The target is the chaperone modulatory protein CbpM from Rhodobacterales, possibly just one domain of it: MTSQTTLTKTRLLDGKWEGVLTVPETAPAPQIEVLVDDHRIENVEVHAAEGTGRWTLRVPIPPEAISDGMQVFVIRDRADENRVLNSFCILAGEMLSDTLQAEVTLLRAELDMLKRAFRRHCVESGDA

The starting design is a 91-residue minibinder: SPEEEALRRLESMIIVNPELLEEFIELASRAVTDGSLISEVIERAKALIEFTEEIHDGAMSLELYEIARAAARVVKKLKQIKEVLLLMRAQ

Structure prediction before any mutation:
């Protein structure tokens, strides 16, 4: 009993992630939202495809999302309580293990910043 | 006073949070080469995200915006690490 929209990747080419949406019988055009780092990607294209209930999805990858490390894109169905249909990542020439190491190093930097923010608060307030 | 109690609670969380994050960093670093640790690191990341979100919310309620901003950045990194680990586990 397939009552939910599914999304199958077909390719990533020319800065676009492409896939095929299969929607329940008689459903209207899918309402798709794509997020990277909690920001909505604009110009997401949904076009009718051959076959009942089939649509093509094209997700333009913004140039600013192509940077060192990993960027994760989440594709959600707005008509189904923002259920995640698929996700993918852009990893700029690095292995996942190298990416993990890099993100851990960045976490230590952020921890140092949190500690400094707290110390500044304590100095300014005098700790009543 | 309720404000003083809220501040004390926030301070105690900030004191504990760095120690937990240091332990997490060490475990996550080991997971780079030891895949058997991935599931444990994921679960710790989830717990630390919740804990650090409490710090963010407490700091916001006390209008301590520098602390809140720093906590939000830590949460963002923890979420990114969790996503990388989830991808590594799926391989």
């Amino acid at each position: 009993m397939t009552s939910q929209t599914t999304l199958t990747k077909t390719r990533l080419l020319d800065g676009k992630w492409e896939g095929v949406l299969t929607v329940p019988e008689t459903a209207p055009a899918p309402q798709i939202e794509v997020l990277v780092d909690d920001h909505r990607i604009e110009n997401v294209e949904v076009h009718a495809a051959e076959g009942t209930g089939r649509w093509t999805l094209r997700v333009p990858i913004p140039p600013e999302a192509i940077s060192d490390g990993m960027q994760v894109f989440v594709i959600r169905d707005r008509a189904d309580e923002n259920r995640v249909l698929n996700s993918f990542c852009i990893l700029a020439g690095e292995m996942l293990s190298d990416t993990l190491q890099a993100e851990v190093t960045l976490l230590r930097a952020e921890l140092d910043m949190l500690k400094r923010a707290f110390r500044r608060h304590c100095v300014e307030s005098g700790d009543a | 006073s309720p404000e003083e109690e809220a501040l004390r609670r926030l301070e105690s969380m900030i004191i504990v949070n760095p120690e937990l994050l240091e332990e997490f960093i060490e475990l996550a670093s080991r997971a780079v080469t030891d895949g058997s640790l991935i599931s444990e690191v994921i679960e710790r990341a989830k717990a630390l995200i919740e804990f650090t979100e409490e710090i963010h919310d407490g700091a916001m309620s006390l209008e301590l915006y520098e602390i809140a901003r720093a906590a939000a950045r830590v949460v963002k990194k923890l979420k990114q690490i969790k996503e990388v680990l989830l991808l590594m586990r799926a391989q």

The site is a long target helix, running through Leu96 to His121, with loop residues nearby. The binder lays its first and third helices against a stripe of leucines and Phe118, bordered by charged side chains. Residues numbered above 91 are the target's; lower numbers, including all mutations, are the binder's unless stated otherwise. Every structure here is a prediction, and every outcome is inferred from those structures without measurement.

## Step 1: positions 73 and 77

With glycine in place of Arg73 and arginine in place of Lys77, the design ranks higher than the start. Position 73 gives up its salt bridge to Glu110. Arg77 keeps the lysine's bridge to Glu103 and its contacts with Leu106 and Leu107, and also reaches Glu110, so one long side chain may serve both acids. On the first helix, Glu11 gains a hydrogen bond to His121 and Ile15 meets Phe118. Both mutations are carried forward in the current lead.

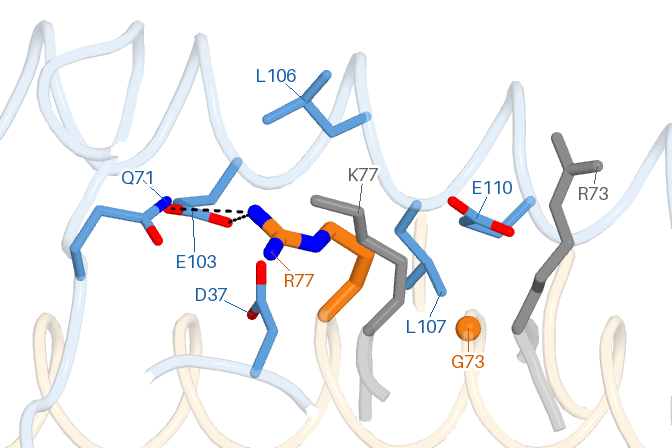
Arg77 and Gly73 near the target's Glu103, Leu106, Leu107 and Glu110, with old side chains gray, new ones orange and target residues blue. In every panel, a dashed line is a polar contact in that particular model; the description keeps to bonds found in a majority of the models.

## Step 2: positions 66 and 74

Arginine in place of Glu66, with glycine in place of Val74, greatly reduces predicted binding. Glu66 pairs with Arg120, whereas arginine sets two positive charges together. Gly74 lacks the side chain with which valine rests against Glu110 and Leu114. Repulsion and lost packing could both contribute.

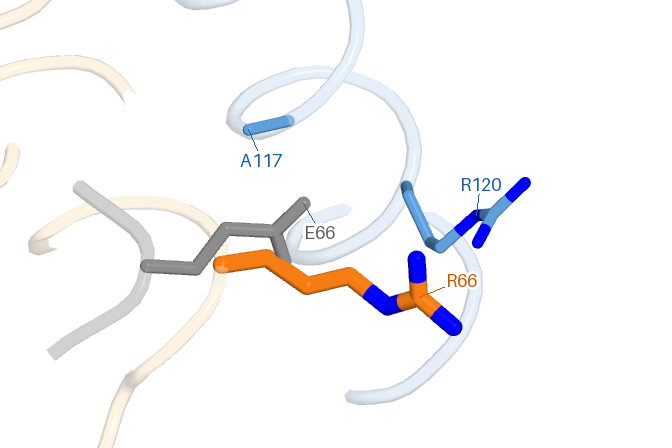
Arginine in place of Glu66, beside the target's Ala117 and Arg120.

## Step 3: positions 19 and 80

Serine in place of Glu19 and alanine in place of Gln80 leave predicted binding essentially unchanged. Position 19 has no lasting contact with the target in either form. Ala80 still touches Glu103 but loses the target's Met70, a contact that seems dispensable for glutamine.

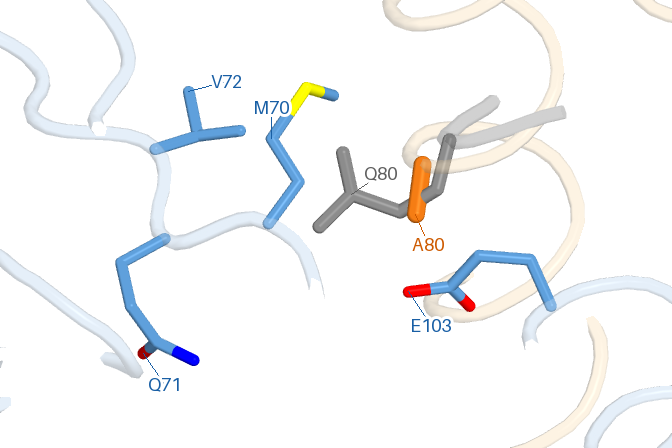
Alanine in place of Gln80, near the target's Met70 and Glu103.

## Step 4: positions 29 and 80

A design with alanine in place of Ser29 and serine in place of Gln80 ranks level with the current lead. Either residue at 29 only grazes Val104. Serine at 80 behaves like alanine, keeping Glu103 and releasing the target's Met70.

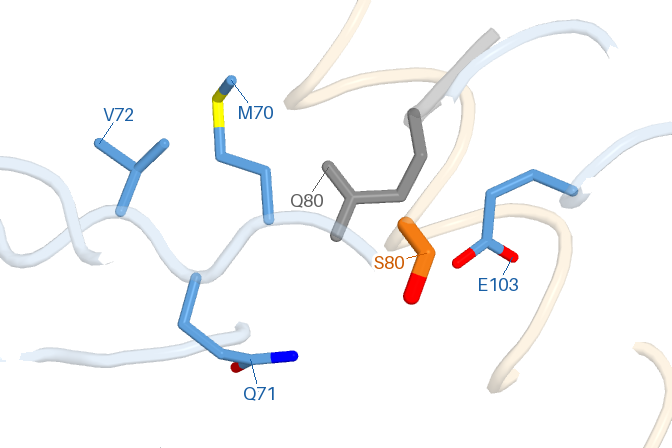
Serine in place of Gln80, near the target's Met70 and Glu103.

## Step 5: positions 66 and 77

Leucine in place of Glu66, with methionine in place of Arg77, is expected to give a weaker binder. Both side chains stay in contact, Leu66 with Arg120 and Met77 with the arginine's former neighbours. Being uncharged, however, they give up the salt bridges to Arg120 and Glu103. A new hydrogen bond from Gln80 to Glu103 apparently does not compensate.

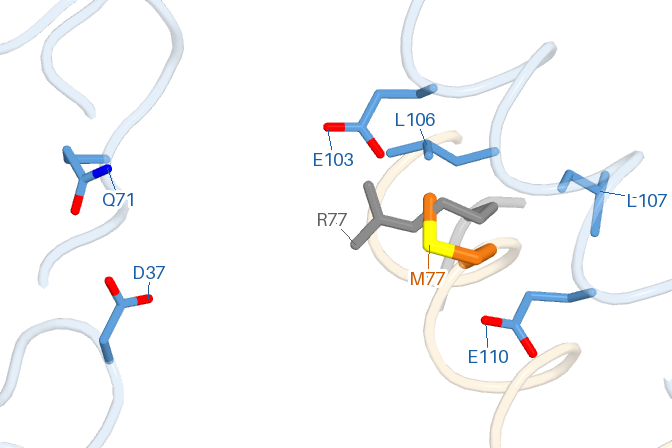
Methionine in place of Arg77, among the target's Glu103, Leu106, Leu107 and Glu110.

## Step 6: positions 66 and 84

Given leucine in place of Glu66 and tyrosine in place of Val84, the design ranks far lower. The Arg120 bridge is again missing. Tyr84 keeps the target's Met70 but exchanges Thr99 and Leu100 for Leu96 and Glu103, while Leu87 loses Leu96. The steeper fall than in step 5 suggests that the ring is too bulky here.

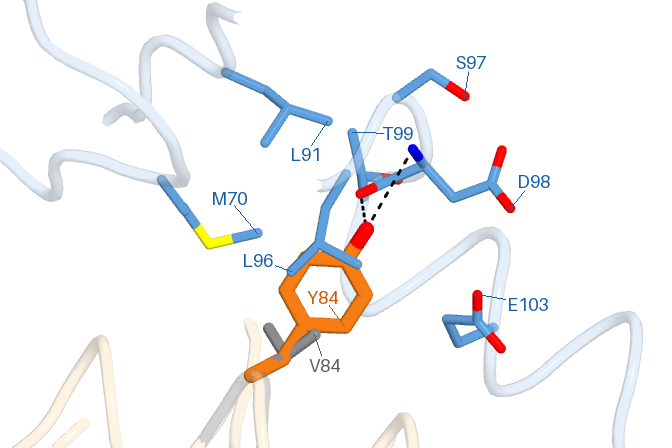
Tyrosine in place of Val84, near the target's Met70, Leu96 and Glu103, with the old binder laid onto the new pose.

## Step 7: positions 74 and 76

Isoleucine in place of Val74 and methionine in place of Lys76 make no real difference to predicted binding. Ile74 adds Leu107 and Leu111 to the valine's contacts, while Met76 abandons the salt bridge to the target's Asp37. Either both changes matter little, or a gain offsets a loss.

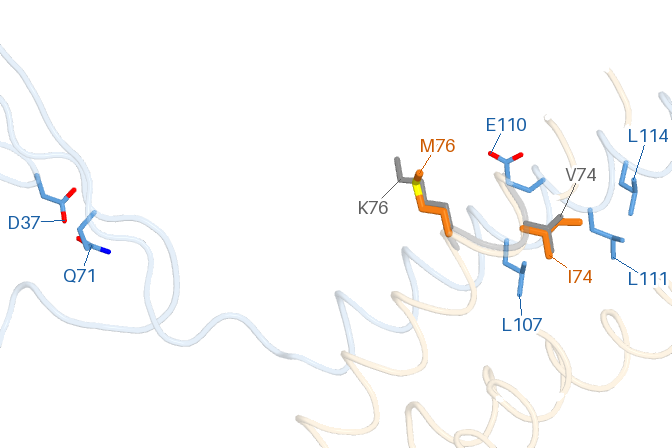
Ile74 and Met76, with the target's Asp37, Leu107, Leu111 and Leu114.

## Step 8: positions 73 and 80

With tyrosine in place of Gly73 and glutamate in place of Gln80, the design is about as likely to bind, by the model. Tyr73 leans on Glu110, which also forms a salt bridge with Arg77. These gains may balance the negative charge that Glu80 brings close to Glu103.

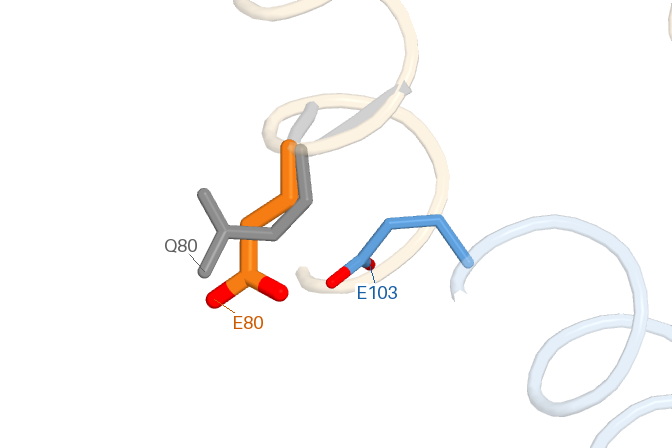
Glutamate in place of Gln80, beside the target's Glu103, with the old binder laid onto the new pose.

## Step 9: positions 77 and 84

Glycine in place of Arg77 and threonine in place of Val84 leave the ranking much the same. Glycine surrenders nearly all the arginine's contacts. Threonine, close to valine in shape, retains Thr99 and Leu100 and hydrogen-bonds to Glu103, perhaps standing in for the lost bridge. Arg77 thus seems replaceable, which points suspicion in step 5 toward position 66.

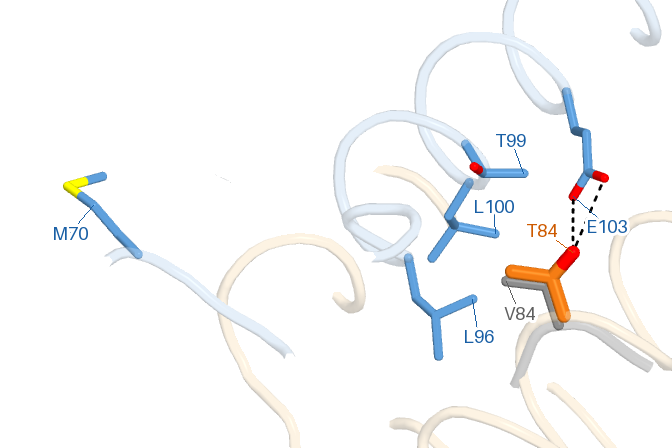
Threonine in place of Val84, near the target's Thr99, Leu100 and Glu103.

## Step 10: positions 21 and 83

Predicted binding holds steady with methionine in place of Leu21 and arginine in place of Glu83. Methionine covers Leu111 as leucine does. Position 83 only brushes the target's Met70 with either charge. Nearby, Glu22 loses its bridge to Lys115 without evident cost.

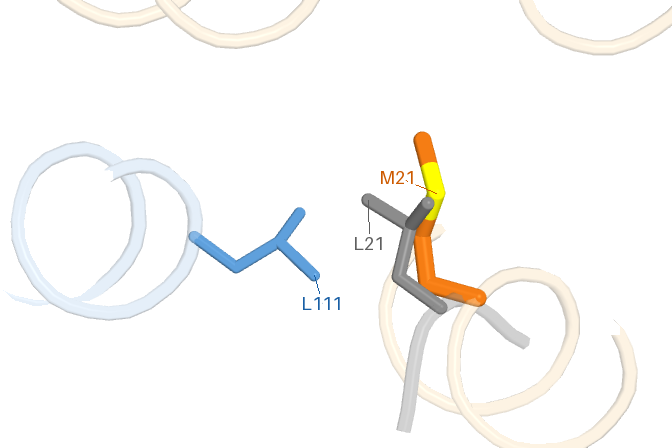
Methionine in place of Leu21, against the target's Leu111.

## Step 11: positions 11 and 25

Isoleucine in place of Glu11, with glutamate in place of Ile25, makes the design far less likely to bind, by the model. Ile11 still meets Phe118 but cannot hydrogen-bond to His121. Glu25 leaves Leu107 and pairs with Arg108, which loses its bridge to Glu22. The likely result is one ion pair swapped for another, with a charge now pressed against the hydrophobic stripe.

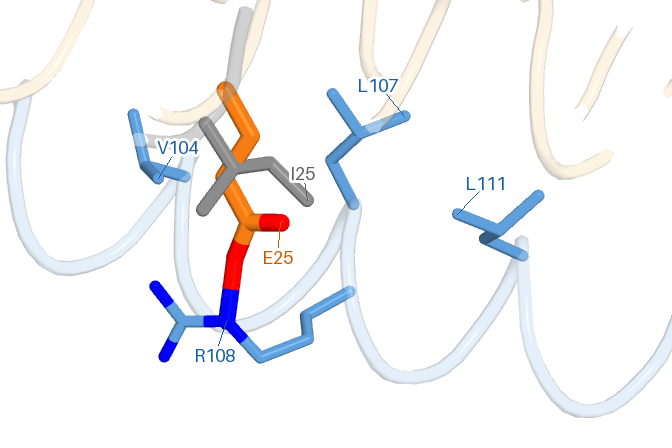
Glutamate in place of Ile25, near the target's Val104, Leu107 and Arg108.

## Step 12: positions 18 and 91

Tyrosine in place of Pro18 and alanine in place of Gln91 yield a design of similar rank. The ring leaves Leu111, keeps Lys115 and reaches Leu114 and Phe118, while the terminal residue loses only a faint touch on Leu96. The contacts do not explain why this wider coverage brings no gain.

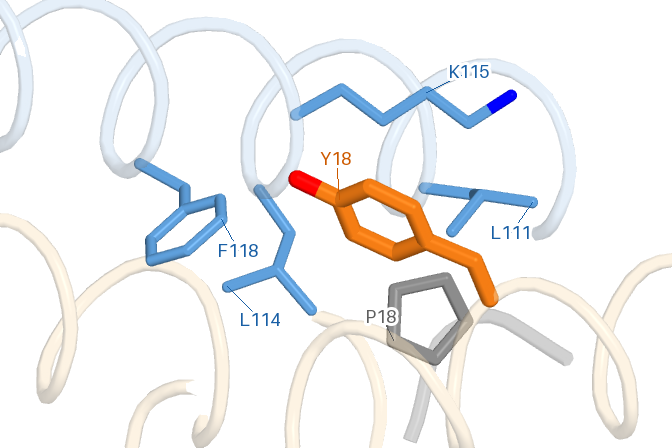
Tyrosine in place of Pro18, near the target's Leu114, Lys115 and Phe118.

## Step 13: positions 67 and 74

With threonine in place of Ile67 and phenylalanine in place of Val74, predicted binding is reduced. Ile67 nestles among Ala117, Phe118 and His121, a patch that the smaller, polar threonine only skims. Phe74 gains Leu107 and Leu111 but loses Leu114, and Glu11 no longer bonds to His121. An underfilled site at 67 or crowding at 74 could be responsible.

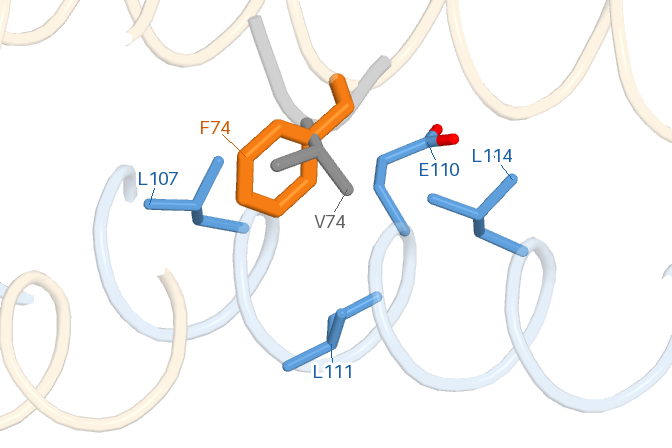
Phenylalanine in place of Val74, among the target's Leu107, Glu110, Leu111 and Leu114.

## Step 14: positions 28 and 76

A much weaker binder is expected from tyrosine in place of Ala28 and aspartate in place of Lys76. Tyr28 presses on Leu100 and Val104, which alanine scarcely reaches, while Glu11, Ile15 and Glu22 each lose an interaction. The ring may be displacing the first helix. Asp76 forfeits the bridge to the target's Asp37, a loss tolerated in step 7, although the reversed charge could add a penalty.

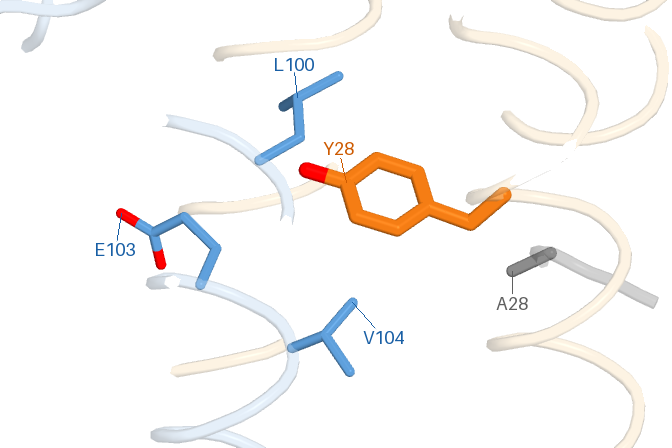
Tyrosine in place of Ala28, near the target's Leu100 and Val104.

## Step 15: positions 80 and 85

Methionine in place of Gln80, with tyrosine in place of Leu85, ranks below the current lead. Met80 keeps the glutamine's contacts and extends to the target's Val72. Tyr85 stays on Leu100, but Val32 loses Leu100 and Gln101. Since position 80 has accepted varied residues, crowding by the tyrosine is the likelier cause.

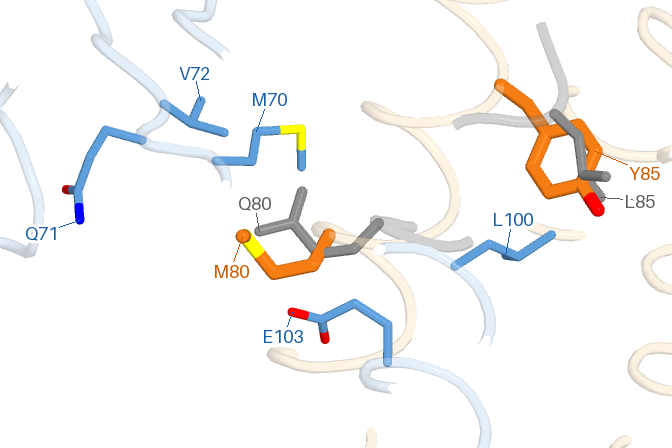
Met80 and Tyr85, with the target's Met70, Val72, Leu100 and Glu103.

## Step 16: positions 18 and 80

Leucine in place of Pro18 and asparagine in place of Gln80 improve predicted binding. Leu18 keeps Lys115 and moves from Leu111 to Leu114, while Ile25 picks up Leu111. Asn80 hydrogen-bonds to both Glu103 and the backbone of the target's Met70, so the shorter amide appears well placed to link the target's helix and loop. Neither mutation is tested alone, and both join the current lead.

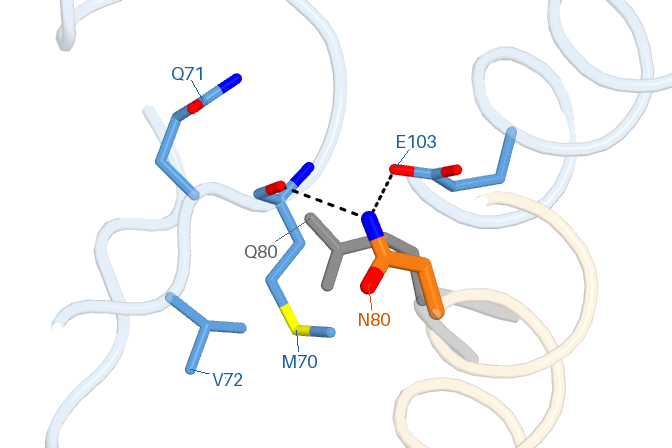
Asparagine in place of Gln80, near the target's Met70 and Glu103.

## Step 17: positions 67 and 81

With alanine in place of Ile67 and arginine in place of Ile81, the design ranks far lower. No reliable pose emerges, so only the old contacts offer an explanation. Ile81 sits among Leu100, Glu103, Val104 and Leu107, a largely nonpolar setting for a long, charged side chain, and alanine probably leaves a gap beside Phe118.

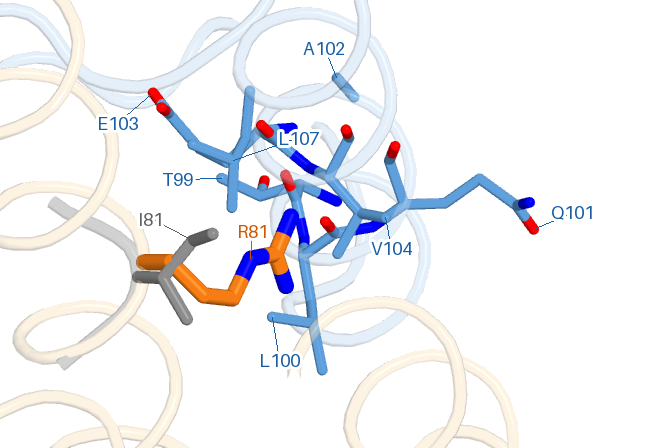
Arginine in place of Ile81, near the target's Leu100, Val104 and Leu107, with the variant laid onto the earlier design's pose.

## Step 18: positions 21 and 81

Valine in place of Leu21 and valine in place of Ile81 leave predicted binding about where it was. Val21 still meets Leu111, while Val81 retains only Glu103. Leu18 gains Leu111 and Val74 regains Leu114, possibly making up the difference. A smaller nonpolar residue seems acceptable at both positions.

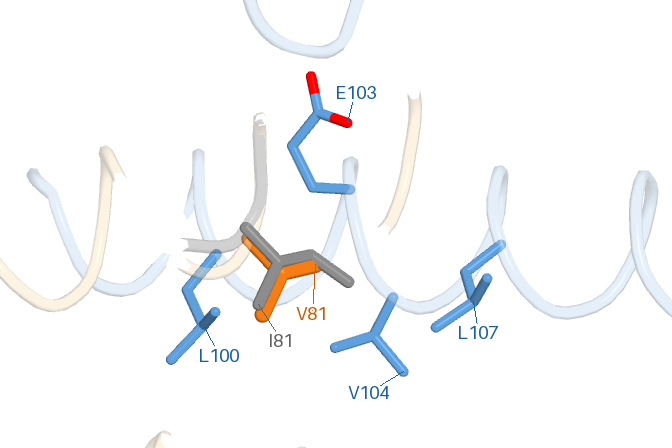
Valine in place of Ile81, near the target's Leu100, Glu103, Val104 and Leu107.

## The final design and what the target wants

The best design comes from step 16 and carries Leu18, Gly73, Arg77 and Asn80. It ranks far above the start, and its interface is predicted with confidence.

Its sequence is: SPEEEALRRLESMIIVNLELLEEFIELASRAVTDGSLISEVIERAKALIEFTEEIHDGAMSLELYEIARAAAGVVKRLKNIKEVLLLMRAQ

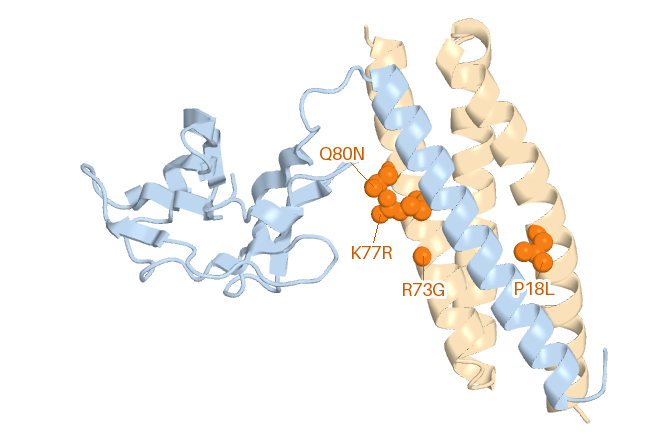
The final complex, with the target pale blue, the binder pale orange and side chains that differ from the start as orange spheres.

The predictions favor continuous, medium-sized nonpolar cover of the stripe from Leu96 to Phe118. Binder positions 18, 21 and 25 supply it on the first helix, and 67, 74, 81, 84 and 85 on the third. Modest exchanges are tolerated, including isoleucine at 74, valine at 21 and 81, and threonine at 84.

Along the edges, the model favors glutamate at 66 facing Arg120, since every design without it ranks lower. The best design also has Glu11 bonding to His121, Arg77 pairing with Glu103, and Asn80 linking Glu103 to the target's loop. Positions 19, 29, 73, 83 and 91 appear permissive.

Because the mutations come in pairs, the cautions remain inferences. The predictions argue against aromatic rings at 28, 74, 84 and 85, charges at 25 and 81, an acid at 76, a smaller residue at 67 and glycine at 74.